Client: How can a nanobody grip a site that mixes greasy helical side chains with charged groups and loop backbone? The target is an AbrB family transcriptional regulator from Thermoprotei.

Target: MVKIEELVRVDSKGRITIPLTIREALDIREGMFVVVVGDRDKKEIVITPLPVSAKLVRLMMRIEDRPGVLAEITKYLADYGADIVMTKCVVIKRGDIAECEIIVDVSKTDIKQPSLIADKLKMLESVKNIEAVWFTG

Starting nanobody: QVKLQESGGGLVQPGGSLRLSCASSVPLSSLIFMGWYRQAPGKQRELVAGILSSGSTGYADSVKGRFTISRDDAKNTVFLQMNSLTTEDTAVYYCNAVSNRRGRVSFYWGQGTQVTVSS

Co-folded model of the target and the binder:
Amino acid sequence: MVKIEELVRVDSKGRITIPLTIREALDIREGMFVVVVGDRDKKEIVITPLPVSAKLVRLMMRIEDRPGVLAEITKYLADYGADIVMTKCVVIKRGDIAECEIIVDVSKTDIKQPSLIADKLKMLESVKNIEAVWFTG
Amino acid sequence: QVKLQESGGGLVQPGGSLRLSCASSVPLSSLIFMGWYRQAPGKQRELVAGILSSGSTGYADSVKGRFTISRDDAKNTVFLQMNSLTTEDTAVYYCNAVSNRRGRVSFYWGQGTQVTVSS
């Protein structure tokens, strides 16, 4: 396995350019999404590209803060062909309400509007409010 | 590939009832969802009621207690019983079905049926 090493400078806005040699090796092109994961313990950043075919929806929801709710939601998303890319949840009122942002890849579906997934999730008692938009970055 | 045919719409007075039917060209057991959306003039299409393959049902808040969704697997048909209708229920009602075939998820729509509630 060949490792590609490049030295880059972080600019005043916290940006770097992924070097061209690395982008070519990993087939990273303009317009693709990458998942960026920082590991505090290892002091590492891992960047993983999503497939070119990825079609992303951002779900923003208020849900009950109780055991099993997030598992219920992830099962629904899987059943509807929405693959979770990223989940961020914050408890707003413990034992009552949490807010979640979930980004899903819906490329396995033929949906033309993000609301078609959100509407069905809203049928769950555990989901108090949900909005869905195309995620463009 | 899935064809949906709605029927049962029409004109009704406030307080009246209607029963909508949606016949599927495939067994309901092959679908993960069947339900009803509606669209009133000048408004966005909204989910009204749905039934999952598990038999679990869900309703929009605006219709809870007045509308009942049910299914007849032998007839490949889903029904929406609409009681205590008001002028706010006037809309085109669309049947919606979802399939998941080996990880491919497809959404299907009927042509719609008009429901008009007026005195």
């Amino acid at each position: 396995m060949v490792k590609i090493e490049e030295l880059v400078r972080v600019d005043s806005k916290g940006r770097i350019t992924i070097p061209l040699t690395i982008r070519e090796a990993l087939d990273i092109r303009e317009g693709m999404f990458v998942v960026v994961v920082g590991d505090r313990d290892k002091k590492e950043i891992v960047i993983t590209p999503l497939p070119v075919s990825a079609k992303l929806v951002r779900l923003m929801m208020r849900i009950e803060d109780r055991p099993g709710v997030l598992a219920e939601i992830t099962k629904y998303l899987a059943d509807y062909g929405a693959d979770i890319v990223m989940t961020k949840c914050v408890v707003i009122k413990r034992g009552d309400i949490a807010e979640c942002e979930i980004i899903v890849d819906v490329s396995k579906t033929d949906i033309k509007q993000p609301s078609l997934i959100a509407d069905k999730l809203k049928m769950l008692e555990s989901v108090k409010n949900i909005e869905a938009v195309w995620f463009t970055g | 590939q899935v064809k949906l045919q709605e029927s049962g719409g029409g004109l009704v007075q406030p307080g009246g009832s209607l029963r909508l039917s949606c016949a599927s060209s495939v067994p309901l057991s092959s679908l993960i969802f069947m339900g009803w959306y509606r669209q009133a003039p000048g408004k966005q299409r909204e989910l009204v009621a749905g039934i999952l393959s598990s038999g679990s049902t869900g309703y929009a808040d605006s219709v809870k207690g007045r509308f009942t969704i049910s299914r007849d697997d032998a007839k490949n048909t889903v029904f929406l019983q609409m009681n205590s209708l008001t002028t706010e229920d006037t809309a085109v009602y669309y049947c919606n079905a979802v399939s998941n075939r080996r990880g491919r998820v497809s959404f299907y729509w009927g042509q719609g049926t008009q429901v008009t509630v007026s005195s």

Consultant: It has to cover nonpolar surface while giving buried polar groups partners. All structures and binding effects here are computed estimates, untested by experiment. Numbering runs sequentially along each chain, not by antibody convention.

Client: Binder F33, in CDR1, rests against target Y80, K120 and M123, while G50 grazes target M123 and S106 target D110. Does F33Y/G50E/S106T enhance binding?

Consultant: No, predicted binding falls sharply. No reliable pose emerges, so contacts cannot show why.

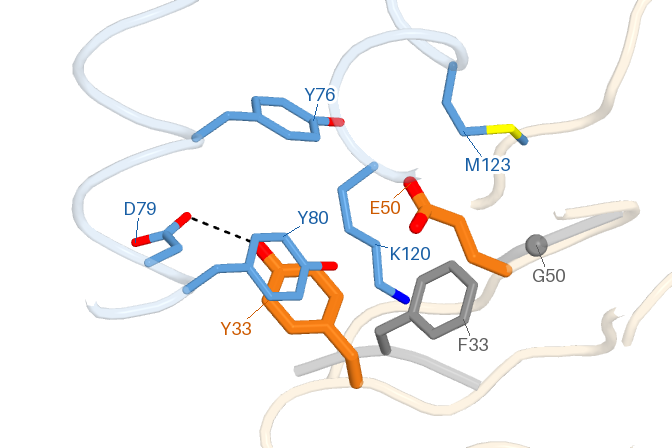
F33Y/G50E near target Y80, K120 and M123, with old side chains gray, new ones orange and target residues blue. Each close-up shows one of several predicted models, with close polar atoms joined by dashes; the text follows the consensus of the predictions, so the two can differ.

Client: Is the binder improved by L52T/S106H? In CDR2, L52 leans on target Y76; in CDR3, S106 skims target D110.

Consultant: It appears so in the model, and this becomes the working design. T52 only brushes Y76, but H106 lies against D110 and hydrogen-bonds to it. Histidine's longer reach may explain the gain, though neither replacement is isolated.

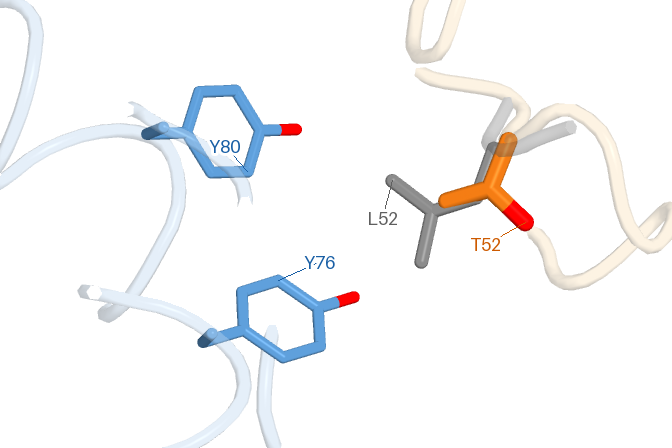
L52T beside target Y76 and Y80.

Client: Binder F33 contacts target Y80 and K120, N96 hydrogen-bonds to that lysine, and H106 to target D110. Judge F33T/N96S/H106R: does binding drop?

Consultant: Yes, it is predicted to drop. T33 hydrogen-bonds to Y80, but R106 merely touches D110, and both S96 and binder Y37 let go of K120. Those lost polar bonds probably outweigh the new one.

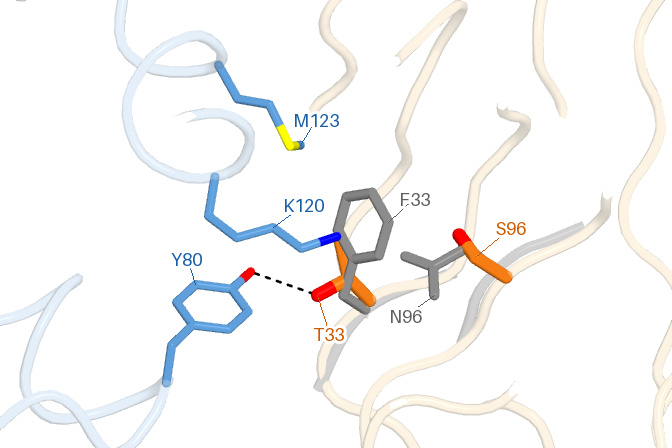
F33T/N96S with target Y80, K120 and M123.

Client: Would F33Y/N100L/G103N be preferred over the working design? Binder F33 meets target Y80 and K120, N100 bonds to target D79's backbone, and G103 grazes target K108.

Consultant: No, the working design is expected to bind far better. The mutant has no dependable pose, leaving the cause open.

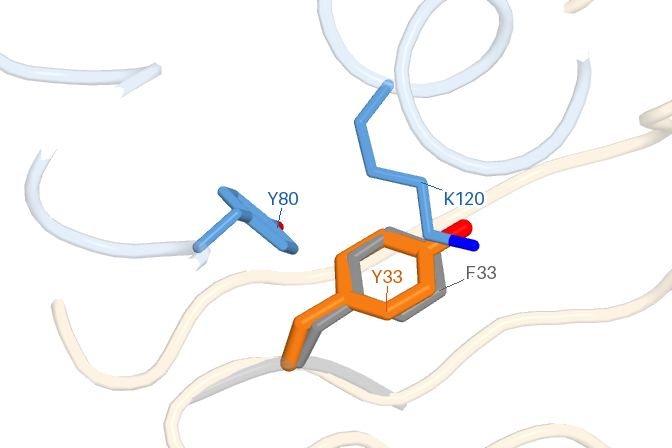
F33Y laid onto the earlier design's pose, by target Y80 and K120.

Client: Binder T52 brushes target Y76. F107 nestles against target I111 and L116, its backbone bonded to target D110. Does T52V/F107V enhance binding?

Consultant: No, it reduces predicted binding. V52 makes only glancing contacts, and V107 keeps just L116. Valine seems too small to cover this nonpolar patch.

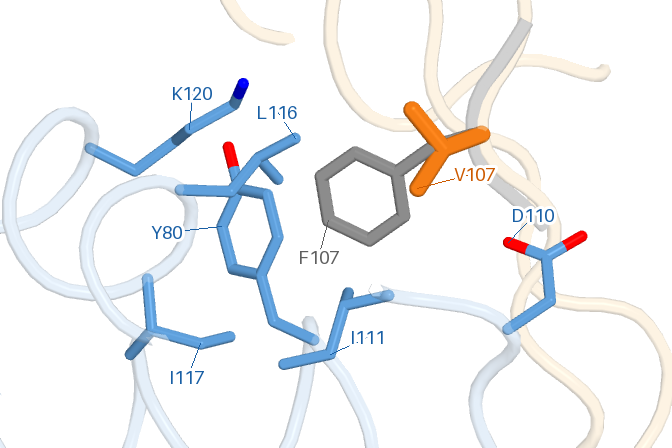
F107V among target D110, I111 and L116.

Client: Is I32W/F33Q/R104E an improvement? Binder I32 and F33 share target Y80, F33 also reaches target K120, and R104 skims target S107 and K108.

Consultant: It appears not; modelled binding worsens greatly. Without a credible pose, no single replacement can be blamed.

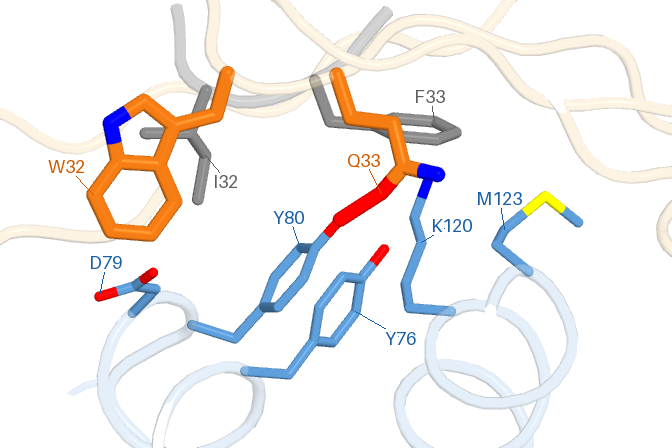
I32W/F33Q near target D79, Y80 and K120.

Client: Binder Y59 has no lasting target contact, while N96 hydrogen-bonds to target K120. Does binding drop with Y59R/N96Y?

Consultant: Yes, computed binding drops. R59 forms a salt bridge with target E125, and Y96 presses on K120 without the hydrogen bond. The pose shifts, perhaps to accommodate tyrosine, and binder Y37 loses its contact with target L116 and its bond to target D119.

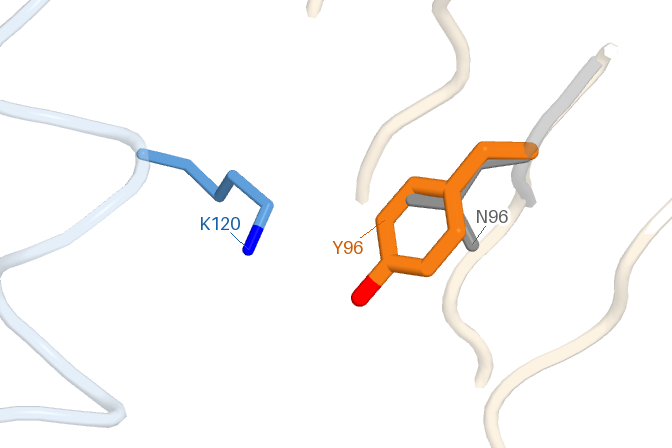
N96Y at target K120, with the old binder laid onto the new pose.

Client: Would G50R/F107L be preferred? Binder G50 scarcely reaches target M123, and F107 covers target I111 and L116.

Consultant: No, the predictions strongly favor the working design. R50 settles against M123, but L107 retains only its backbone bond to target D110, and binder I32 leaves target Y80. Lost nonpolar contact is a plausible cause.

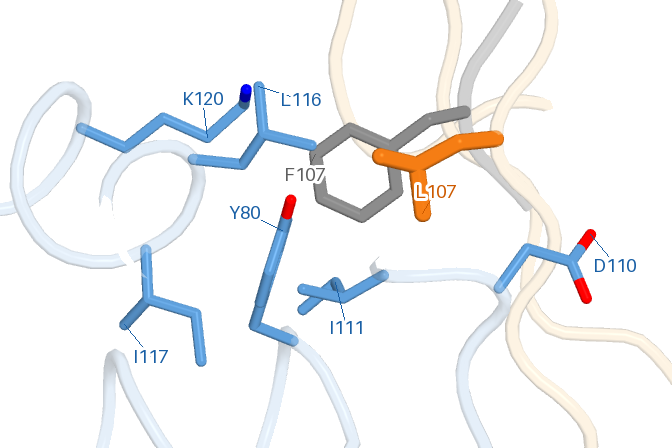
F107L beside target D110, I111 and L116.

Client: Does G50L/Y59G enhance binding? Binder G50 grazes target M123, and Y59 holds nothing steadily.

Consultant: No, predicted binding is much weaker, with no trustworthy pose. Glutamate, arginine and leucine at binder position 50 all accompany large losses, hinting at limited room, although none comes alone.

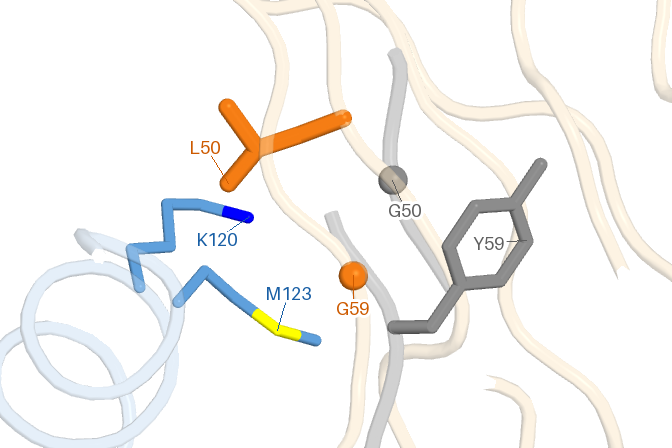
G50L/Y59G near target K120 and M123.

Client: Binder I32 touches target Y80, and R104 skims target S107 and K108. Binder V105 contacts target Y80 and T109 and pairs backbones with target K108 and D110. Is the design improved by I32M/R104Y/V105P?

Consultant: It appears not; computed binding worsens sharply. M32 adds target D79, Y104 grazes K108, and P105 sits against target Y80 and G81 without the backbone bonds. Proline lacks an amide hydrogen, which likely breaks the pairing.

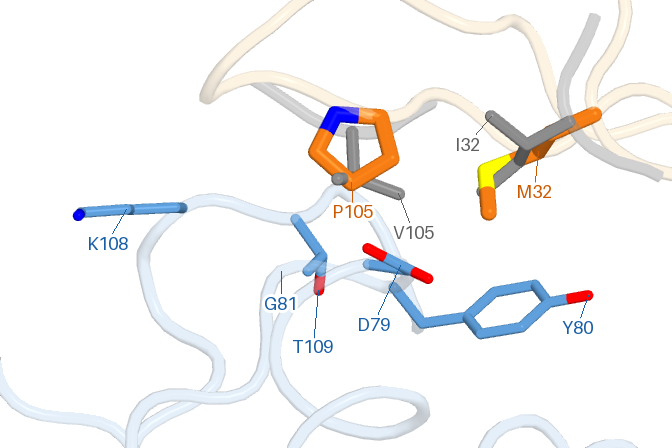
I32M/V105P with target Y80, G81, K108 and T109.

Client: Binder N96 bonds to target K120, and V98 lies against target Y80. Judge N96L/V98L: does binding drop?

Consultant: Yes, steeply in the prediction, and no pose is convincing. Leucine's side chain cannot hydrogen-bond to lysine, which may contribute.

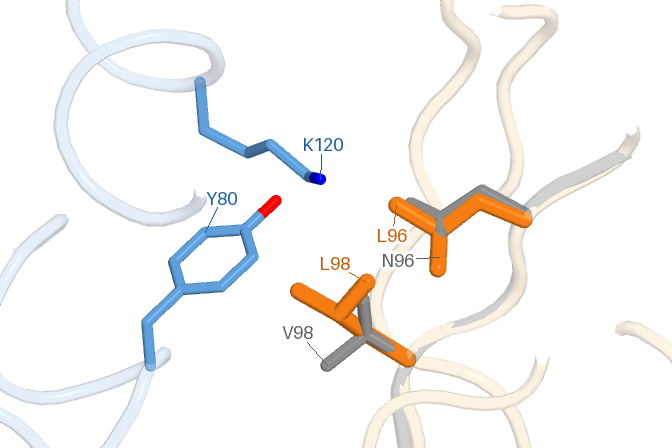
N96L/V98L laid onto the earlier design's pose, by target Y80 and K120.

Client: Would F33S/S56T/T57I be preferred over the working design? Binder F33 contacts target Y80 and K120; S56 and T57, in CDR2, have no steady partners.

Consultant: Yes, it is predicted to bind better and becomes the working design. S33 touches and hydrogen-bonds to Y80, while T56 and I57 lightly meet the surface around target M123. Binder F107 now reaches K120 and R104 bonds to target S107's backbone, though binder Y37 and N100 each lose a hydrogen bond. A small hydroxyl side chain may let CDR3 settle closer, but the three replacements share the credit.

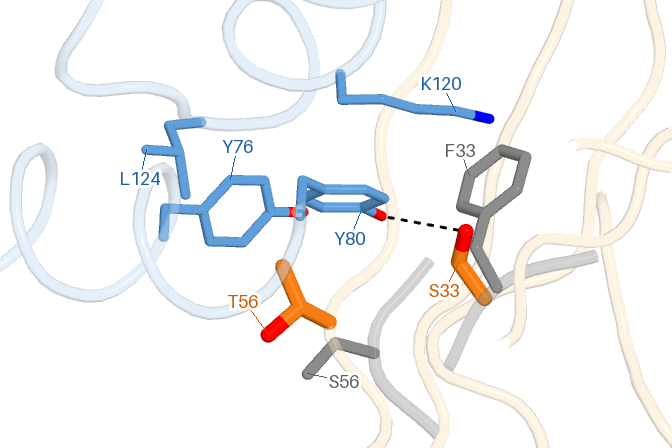
F33S/S56T among target Y76, Y80, K120 and L124.

Client: Binder S33 bonds to target Y80, and G103 skims target K108. Does S33N/G103N enhance binding?

Consultant: No, it reduces modelled binding. N33 bonds to target K120 instead, and N103 rests on K108. Binder F107 and R104 lose their contacts with those lysines, so the newcomers may simply displace useful neighbors.

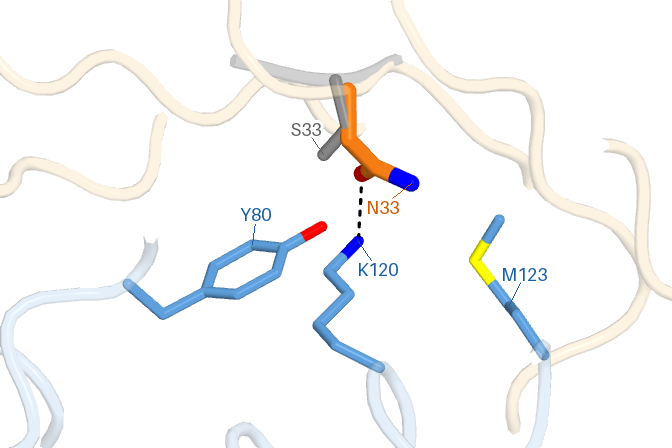
S33N near target Y80, K120 and M123.

Client: Is the binder improved by I32T/I51P? Its I32 leans on target Y80, and I51 grazes target M123.

Consultant: It appears not; predicted binding worsens. T32 keeps Y80, and P51 brushes target Y80 and K120, but binder S33 no longer sits snugly against Y80, nor F107 against K120. Proline may distort the base of CDR2.

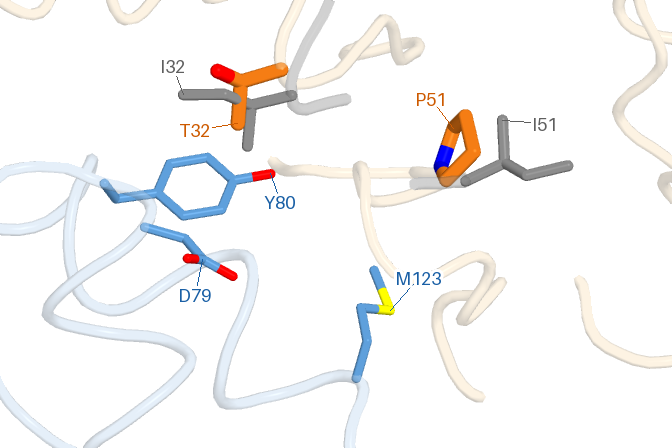
I32T/I51P with target D79, Y80 and M123.

Client: Binder S33 hydrogen-bonds to target Y80, and G58 just reaches target M123. Does binding drop with S33Y/G58A?

Consultant: Yes, a large drop is predicted. Y33 spreads across target Y80, K120 and M123, and A58 also meets M123. Yet the Y80 hydrogen bond disappears, as do binder R104's bond to target S107 and F107's contact with K120. The added bulk may unsettle CDR3.

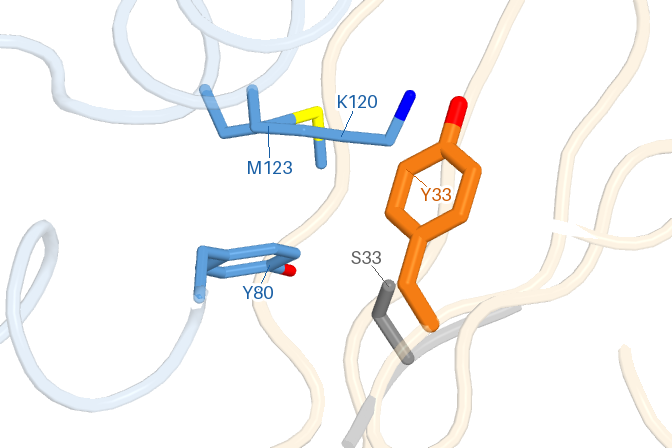
S33Y beside target Y80, K120 and M123.

Client: Which design comes out best overall?

Consultant: The one carrying F33S/L52T/S56T/T57I/S106H. It has a confidently modelled interface and is predicted to bind far better than the start.

Final nanobody: QVKLQESGGGLVQPGGSLRLSCASSVPLSSLISMGWYRQAPGKQRELVAGITSSGTIGYADSVKGRFTISRDDAKNTVFLQMNSLTTEDTAVYYCNAVSNRRGRVHFYWGQGTQVTVSS

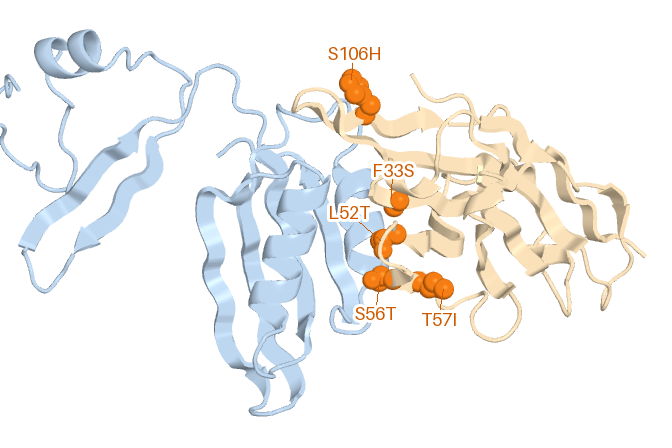
The whole final complex, target pale blue and binder pale orange, with side chains that differ from the start as orange spheres.

Client: So what does this target want from a binder?

Consultant: The predictions favor surrounding target Y80 with nonpolar binder I32, V98 and V105, plus a small hydrogen-bonding serine at 33. Aromatic binder Y37, F107 and W109 cover target L116. Polar partners matter too: binder N96 for target K120, Y37 for target D119, and H106 for target D110, alongside backbone pairing through binder V105.

They disfavor bulk at binder position 50, tyrosine at 33, proline at 51 or 105, smaller aliphatic side chains at 107, and replacing N96. Since every mutant combines replacements, these preferences remain inferences.